The surface this antibody Fv covers on its target, a HeH/LEM domain-containing protein, runs from the N-terminal strands across a partly hydrophobic helical patch to the acidic C-terminal helix and the end of the chain. Nothing here was measured at the bench: the structures and all effects on binding are a model's predictions.

Target sequence: MAEYVNQKTGATINTNTEISGGDWVPIAAYKPLDSLTNAALKEILDEKGITYDSRATKPELISLIEQADTEAQ

Starting Fv: VH: QVQLVQSGAEVKKPGASVKVSCKASGYFFAVYQMHWVRQAPGQGLEWMGYIIPLFGFAKYNEKFRGKATMTSDTSASTAYMELSSLRSDDTAVYYCARNILTRYYLAYWGQGTTVTVSS VL: DIVMTQSPSTLSASVGDRVTITCKASQDISSNLAWYQQKPGKAPKLLISDASTLRSGVPSRFSGSGSGTEFTLTISSLQPDDFATYFCQQYYSSTLTFGQGTKLEIK

Backbone model:
């Protein structure tokens, strides 16, 4: 059984069939930053020169990275 | 700053294969999608697919399934696209391009690699 | 796949003209549309995301509008640097598609 998520809707399915079309991706690939440790996320922020609270949660660290990436556009 | 540098131009005969590289710098390579886009001479842009290096996950435009193979080497911050069984209509410029984390629009582009297939 | 159709295919215009390029989607894509500029021998350059958000460093004479199935790119007063080919691209789906392009030529 593999879990997939629809990148457009956020819906999930479990299947014993490999899916390769449409908006479906393996759930591990959906939000790749979620797969990193807090230490790795902090390394990314340090390289970008972005300050963060040393006690920041993973969602807070990810939000800072995503915001900086969008603003650089 | 984000930079994508592609390998040089290639001239190939029909039936050969080619592997184009795209070396990335200035960002955390493993978590971004690296897209490949082709442009035949005088034609528009055609999306081929992407790879997420962290997982080795590749999503292909079905038109290019079996023709293109996307891989990456995270330790070298380099993405690859291999084209097999080349034909003259594979002659094109091939671009790598990086998304932003939350969207699929392509903010950063390599300079392009010209692949020419002629007998 | 979501088909993106641009018009016109070629547009001849003079410096100072107001020009408009149209992009139609085969289905509702909300505002998930980007515009790119490409000059001969160069990679495409992102101009506009989310139908109307001007990328940093892009001149304010460029603007985008639309939602759903119809979108426009407008150059309010054409400059010599603007002669190029323009592409729209939808990212409503993770299977990306581009319009066929609009070549903007000097009259």
């Amino acid at each position: 059984m593999a879990e997939y998520v629809n990148q457009k809707t956020g819906a999930t399915i479990n299947t014993n069939t490999e899916i390769s079309g449409g908006d479906w991706v393996p759930i591990a690939a959906y939000k790749p930053l979620d797969s990193l440790t807090n230490a790795a996320l902090k390394e990314i922020l340090d390289e970008k020169g972005i300050t963060y609270d040393s006690r920041a949660t993973k969602p807070e660290l990810i939000s800072l990275i995503e915001q900086a990436d969008t603003e650089a556009q | 700053q984000v930079q994508l540098v592609q390998s040089g131009a290639e001239v190939k005969k029909p039936g050969a294969s080619v592997k184009v590289s795209c070396k990335a710098s200035g960002y955390f390579f493993a978590v971004y999608q690296m897209h490949w886009v082709r442009q035949a001479p005088g034609q528009g842009l055609e999306w081929m697919g992407y790879i997420i290096p962290l997982f080795g996950f590749a999503k292909y435009n079905e038109k290019f399934r079996g023709k293109a193979t996307m891989t990456s080497d995270t330790s070298a911050s380099t993405a690859y696209m291999e084209l097999s069984s080349l034909r003259s209509d594979d002659t094109a410029v091939y671009y790598c391009a990086r998304n932003i984390l939350t969207r699929y629009y392509l903010a950063y582009w390599g300079q392009g690699t010209t692949v020419t297939v002629s007998s | 796949d979501i088909v993106m159709t641009q018009s016109p295919s070629t547009l001849s215009a003079s410096v100072g003209d107001r020009v408009t390029i149209t992009c139609k989607a085969s289905q509702d894509i909300s505002s998930n549309l980007a515009w790119y500029q490409q000059k001969p021998g160069k990679a495409p350059k992102l101009l506009i995301s989310d139908a109307s958000t001007l990328r940093s460093g892009v001149p304010s004479r460029f603007s985008g509008s639309g939602s759903g199935t119809e979108f426009t790119l407008t150059i309010s007063s054409l400059q010599p640097d603007d002669f190029a080919t323009y592409f729209c691209q939808q990212y409503y789906s993770s299977t990306l598609t581009f319009g066929q392009g609009t070549k903007l030529e000097i009259k």

Numbering is sequential along each chain. Binder residues are marked VH or VL, and unmarked residues belong to the target.

At the start, VH Phe28 and VH Val31 covered the patch formed by Pro32, Leu33, Leu36 and Ile44, while VH Phe55 and VH Phe57 lay around Ala29. On the C-terminal helix, Asp69 made a salt bridge with VH Arg98 and hydrogen bonds with VH Tyr32 and the backbone of VH Leu101. CDR-L2 met the terminal Gln73.

The first mutant had tyrosine in place of VH Phe28, threonine in place of VH Ile100 and threonine in place of VL Ser94. It ranked about level with the starting design, which remained the incumbent, the best design so far. VH Tyr28 still lay against Leu36 and Ile44, and VH Thr100 kept Gln73 but let go of Asp69. The pose shifted, with VL Thr94 hydrogen bonding to Glu3 where the serine had bonded to Asp23, for no net gain.

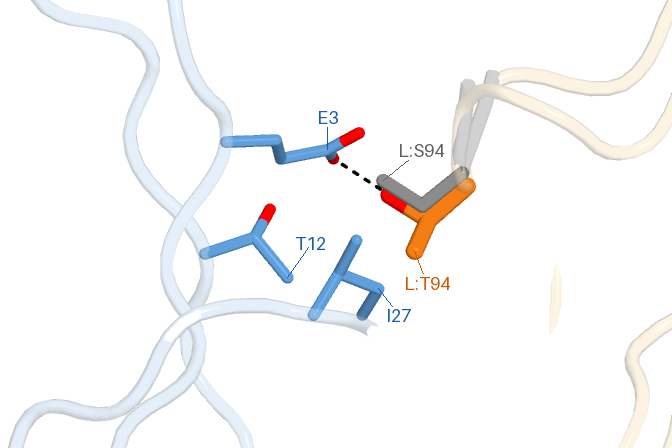
Threonine in place of VL Ser94 near Glu3, Thr12 and Ile27, with the old binder laid onto the new pose (old side chain gray, new one orange, target residues blue). Here and below, any dashes link polar atoms that lie close in one sampled model; the text counts only contacts that most of the models share.

With asparagine in place of VH Phe55 and phenylalanine in place of VH Leu101, predicted binding was weaker, and both edits were dropped. VH Phe55 had covered Ala28, Ala29, Pro32 and Ser35, while VH Leu101 had rested against Glu66 and Asp69. The mutant could not be placed reliably on the target, so lost hydrophobic surface in CDR-H2 and crowding in CDR-H3 are only possible explanations.

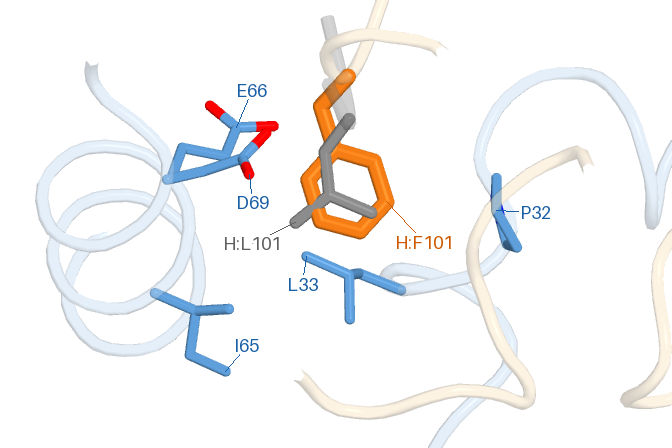
Phenylalanine in place of VH Leu101, with Pro32, Leu33, Ile65, Glu66 and Asp69.

Next came arginine in place of VL Thr53 and isoleucine in place of VL Ser56, both in CDR-L2. Computed binding went up, and this mutant became the incumbent. The threonine had made no lasting contact, whereas the longer arginine reached the backbone of Thr70 with a hydrogen bond. The isoleucine preserved the backbone-to-backbone hydrogen bond with Gln73 and also packed against that residue. Either edit could have improved the hold on the target's tail, even as VH Ile100 lost touch with Asp69.

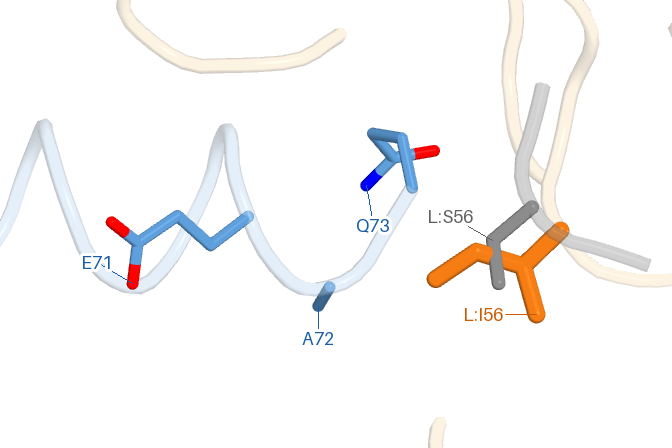
Isoleucine in place of VL Ser56, beside Glu71, Ala72 and Gln73.

Leucine in place of VH Phe55, alone, was predicted to improve binding and was carried forward. The phenylalanine had lain on Ala28, Ala29, Pro32 and Ser35, but the leucine settled against Val5, Gly10 and Tyr30. A smaller, branched hydrophobic side chain apparently let CDR-H2 find a better seat toward the target's strands.

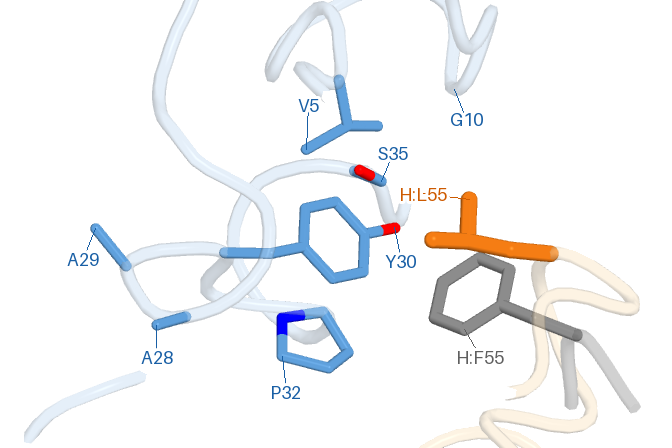
Leucine in place of VH Phe55, with Val5, Gly10, Ala28, Ala29, Tyr30, Pro32 and Ser35.

The following mutant combined threonine in place of VH Ile100, glutamine in place of VL Arg55 and serine in place of VL Ile56. It ranked worse than the incumbent and was set aside. All three replaced residues had packed around Gln73. Afterwards the two VL residues only grazed it, and VH Thr100 just brushed Asp69. The shorter side chains seem to have uncovered the target's terminus, though the cost cannot be divided among them.

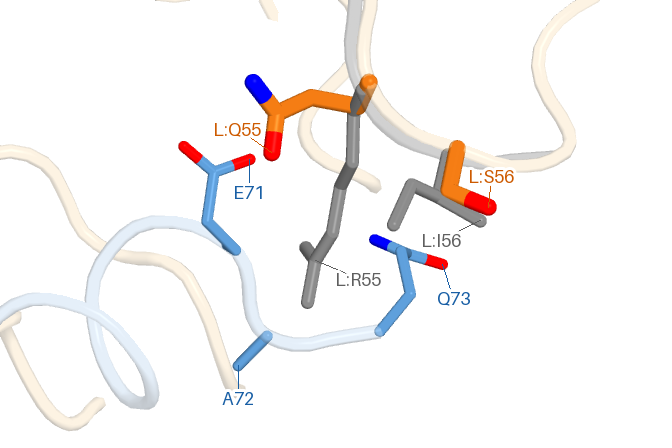
Serine in place of VL Ile56 and glutamine in place of VL Arg55, near Glu71, Ala72 and Gln73.

Tyrosine in place of VH Phe28, now tested singly, was predicted to be harmless but no help, so the incumbent stood. The phenylalanine by then touched Ile44, and the tyrosine touched Leu36 as well. Either ring can cover these aliphatic side chains, and the added hydroxyl found no hydrogen bond on the target.

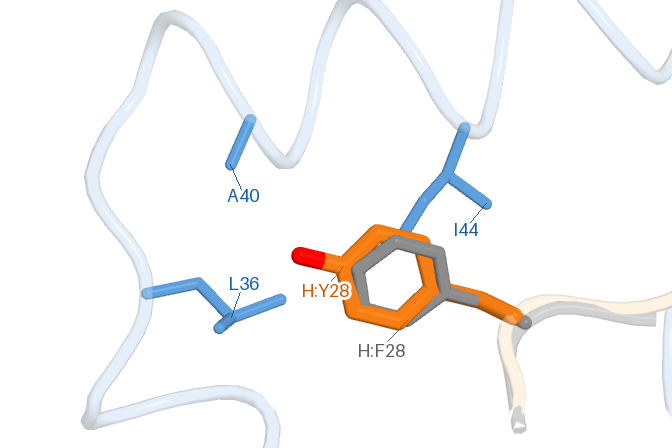
Tyrosine in place of VH Phe28, with Leu36, Ala40 and Ile44.

Glutamine in place of VL Arg55 was predicted to impair binding and was not kept. Both side chains packed against Gln73, so the contacts do not explain the result. Losing a positive charge near an acidic stretch of the target may have contributed.

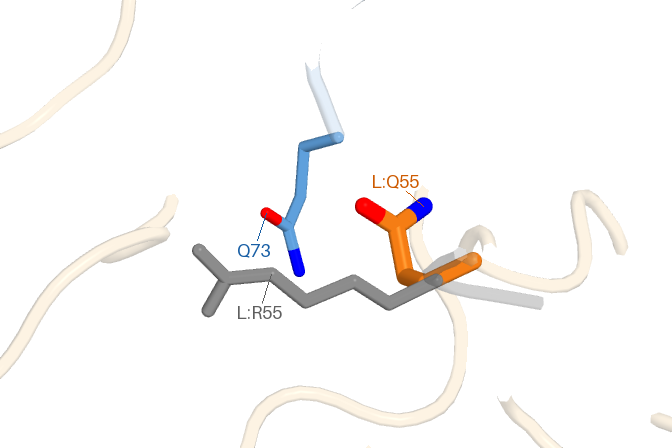
Glutamine in place of VL Arg55, next to Gln73.

Three VH edits then came together: tyrosine in place of VH Phe28, histidine in place of VH Tyr32 and valine in place of VH Phe57. Predicted binding was stronger, and all three entered the incumbent. VH Tyr28 stayed on Ile44, while VH His32 gave up the tyrosine's hydrogen bond to Asp69 and scarcely reached it. VH Val57 sat on Thr12 and Ile27, where the phenylalanine had been on Glu3 and Ile27.

Elsewhere, the framework residue VH Arg65 gained a salt bridge with Glu3, VH Ile100 reached Thr70 and VH Leu101 reached Ile65, although VH Leu55 left Val5 and Gly10. One reading is that removing the bulky CDR-H2 ring opened the way to Glu3, but neither the valine nor the histidine was tested alone.

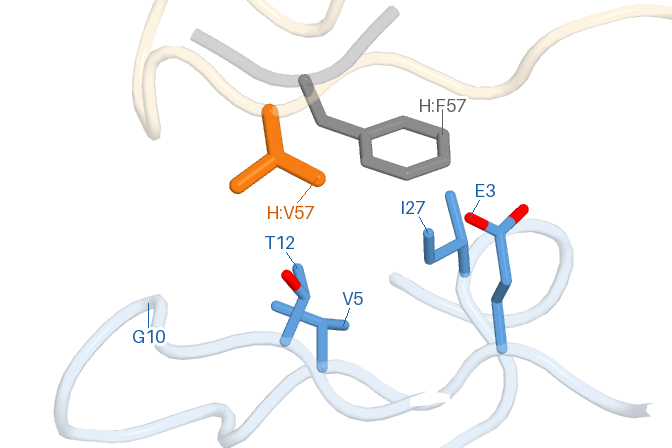
Valine in place of VH Phe57, with Glu3, Val5, Gly10, Thr12 and Ile27.

A mutant with threonine in place of VH Tyr28, valine in place of VH Ile52 and glutamine in place of VL Arg55 ranked far worse and was discarded. In the incumbent, VH Tyr28 covered Ile44, VH Ile52 leaned on Tyr30, and VL Arg55 both packed against Gln73 and hydrogen bonded to it. No trustworthy pose emerged for the mutant. Trimming three separate parts of the interface at once may have been more than it could absorb.

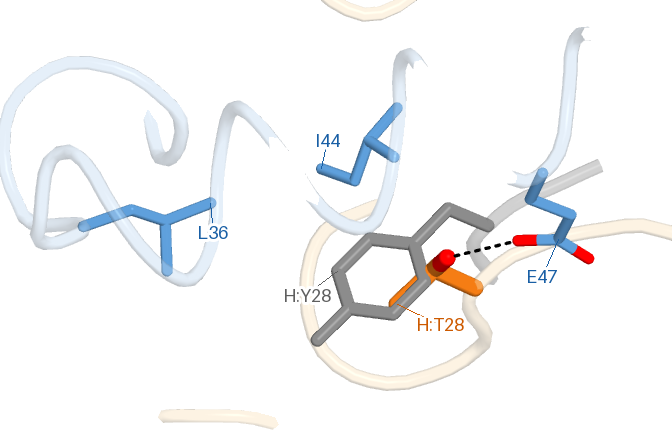
Threonine in place of VH Tyr28, with Leu36, Ile44 and Glu47.

Glutamine in place of VL Arg55 was then tried alone on this newer incumbent. Computed binding was essentially unchanged, and the arginine stayed. The glutamine lost the hydrogen bond and nearly all contact with Gln73, so those interactions appear dispensable here. The same edit had been predicted to be harmful earlier, which shows how an outcome can depend on the rest of the design.

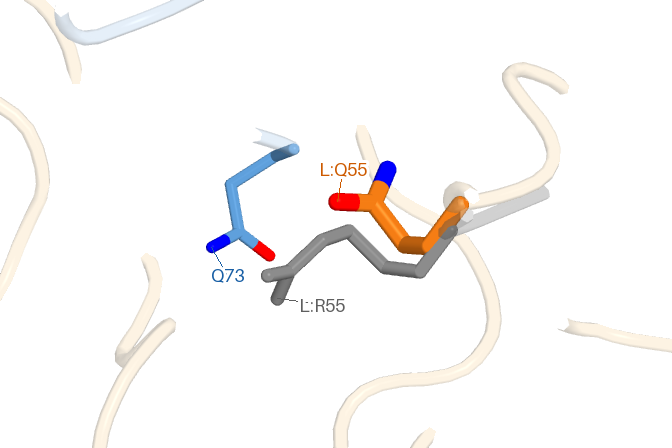
Glutamine in place of VL Arg55, shown with Gln73.

With threonine in place of VH Ile100 and serine in place of VL Ile56, computed binding went down sharply, and the incumbent was retained. VH Ile100 had packed against Thr70 and Gln73, and VL Ile56 against Gln73. Their small polar replacements hardly met the target, and a new contact between VH Val57 and Val5 did not compensate. Nonpolar bulk around the tail probably matters, though neither isoleucine was tested separately.

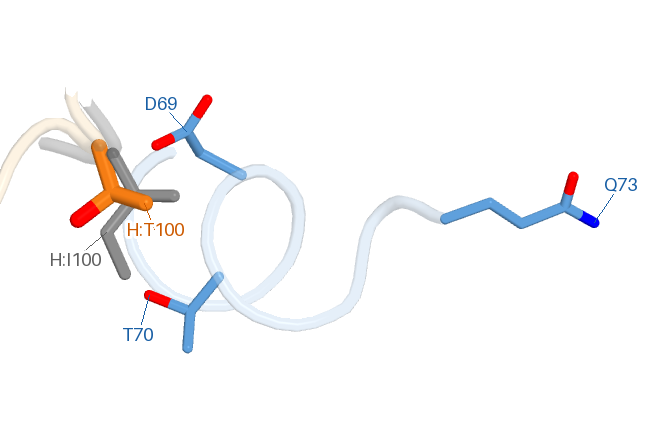
Threonine in place of VH Ile100, near Asp69, Thr70 and Gln73.

Glycine in place of VH Gln33, together with tyrosine in place of VH Arg98, was predicted to be very harmful and was rejected. The glutamine had only skimmed Tyr30 and Pro32, but the arginine had supplied the salt bridge to Asp69, which tyrosine cannot make. The model found no convincing arrangement for this complex. The lost charge pair is the obvious suspect, although glycine could also have loosened CDR-H1.

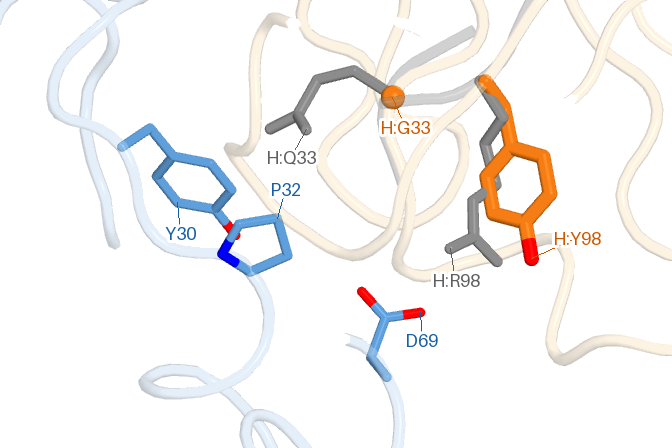
Glycine in place of VH Gln33 and tyrosine in place of VH Arg98, laid onto the earlier design's pose, with Tyr30, Pro32 and Asp69.

Another mutant carried valine in place of VH Ile52, glutamine in place of VL Arg55 and serine in place of VL Ile56. Its predicted binding was much weaker, so nothing was carried forward. The valine still touched Tyr30 and added Ile27, whereas both VL residues all but lost Gln73. Since the glutamine alone had been tolerated in this incumbent, suspicion falls on losing VL Ile56 or both CDR-L2 contacts together, without clearing the valine.

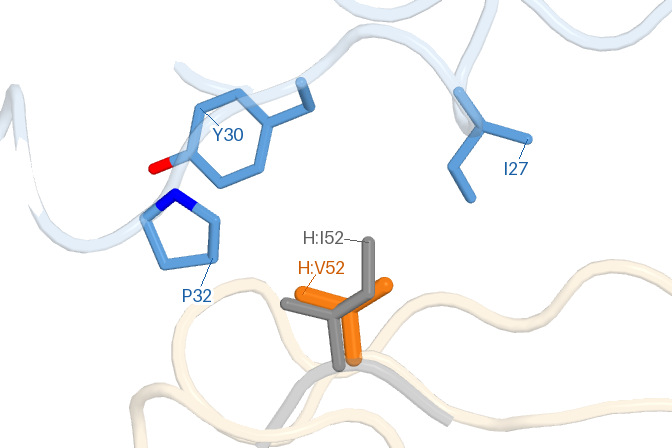
Valine in place of VH Ile52, with Ile27, Tyr30 and Pro32.

Threonine in place of VH Leu55 ranked far worse, and the leucine remained. Locally little seemed amiss, as the threonine kept Tyr30 and added Gly10. Across the interface, however, VH Ile100 traded Thr70 for Asp69 and VH Leu101 came off Ile65. A shorter, more polar side chain may cover Tyr30 less well and alter how the whole Fv sits.

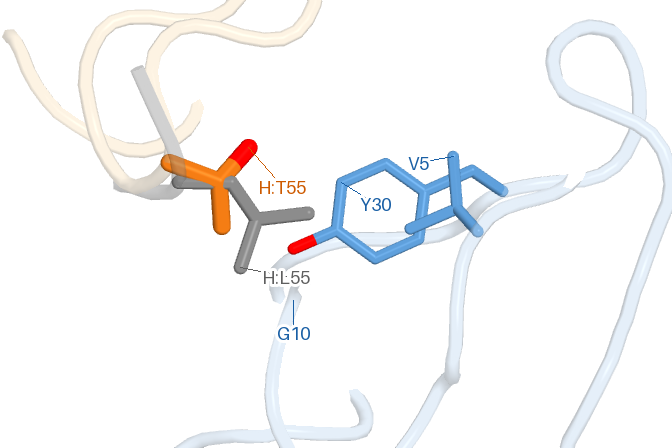
Threonine in place of VH Leu55, near Val5, Gly10 and Tyr30.

Leucine in place of VH Val57 and phenylalanine in place of VH Tyr108 were together predicted to impair binding, and neither was adopted. The leucine touched Thr12 and Ile27 just as the valine had, and VH Phe108 packed against Gln73 where the tyrosine had merely grazed Ala72. The salt bridge between VH Arg65 and Glu3 disappeared, however. That fits the idea that bulk at VH position 57 obstructs the pairing, although the second edit leaves this uncertain.

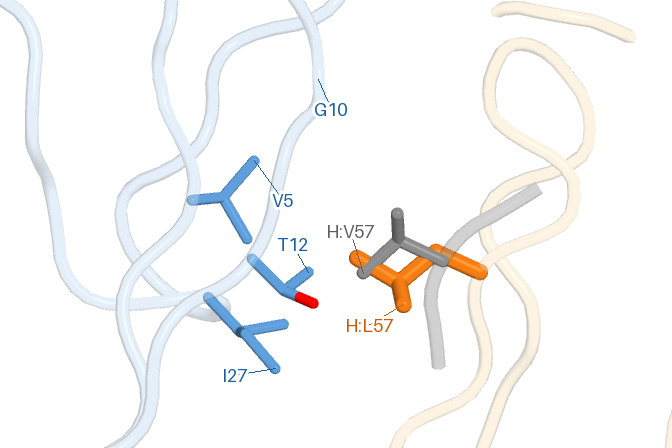
Leucine in place of VH Val57, with Val5, Gly10, Thr12 and Ile27.

With aspartate in place of VH Val57, phenylalanine in place of VH Ile100 and tyrosine in place of VL Arg55, computed binding fell steeply and the incumbent held. The valine had rested on Thr12 and Ile27, the isoleucine on Thr70 and Gln73, and the arginine on Gln73. The mutant's pose was too uncertain to read new contacts from. A carboxylate beside Ile27 and near Glu3 would plausibly be unfavorable, and two new rings might crowd the tail.

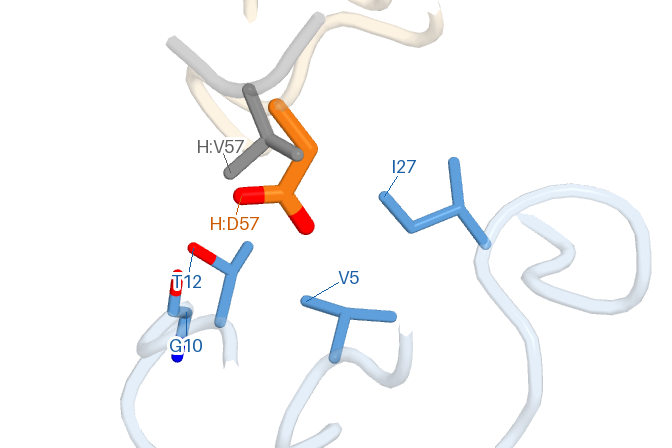
Aspartate in place of VH Val57, laid onto the earlier design's pose, with Val5, Gly10, Thr12 and Ile27.

The best design overall was therefore the eighth mutant, which differed from the start by VH Tyr28, VH His32, VH Leu55, VH Val57, VL Arg53 and VL Ile56. It ranked far better than the starting Fv, and its interface was predicted with confidence.

Final Fv: VH: QVQLVQSGAEVKKPGASVKVSCKASGYYFAVHQMHWVRQAPGQGLEWMGYIIPLLGVAKYNEKFRGKATMTSDTSASTAYMELSSLRSDDTAVYYCARNILTRYYLAYWGQGTTVTVSS VL: DIVMTQSPSTLSASVGDRVTITCKASQDISSNLAWYQQKPGKAPKLLISDASRLRIGVPSRFSGSGSGTEFTLTISSLQPDDFATYFCQQYYSSTLTFGQGTKLEIK

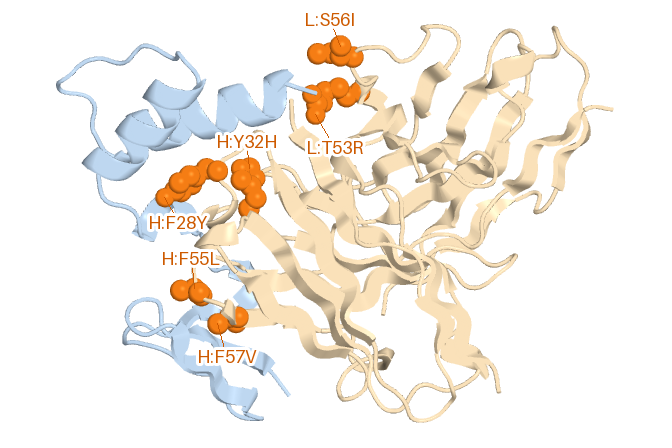
The whole final complex, with the target pale blue, the binder pale orange and the side chains that differ from the start as orange spheres.

For this target, the predictions favor a binder that holds both the C-terminal helix and the surface around Ile27 and Tyr30. On the helix, that means a positive charge at VH 98 facing Asp69, and leucine at VH 101 against Leu33, Ile65, Glu66 and Asp69. Around Thr70 and Gln73, they favor isoleucines at VH 100 and VL 56, with arginine at VL 55 the safer choice even though its value varied. In CDR-H2, they favor aliphatic side chains of modest size: leucine at VH 55 on Tyr30 outranked both phenylalanine and threonine, and valine at VH 57 accompanied the salt bridge from VH Arg65 to Glu3. Either phenylalanine or tyrosine at VH 28 served over Ile44, alongside VH Val31 on the hydrophobic patch.

The predictions argue against a small polar residue at VH 55. On the less direct evidence of combined edits, they also argue against shrinking the side chains around Gln73, putting bulk or negative charge at VH 57, and removing the arginine that pairs with Asp69.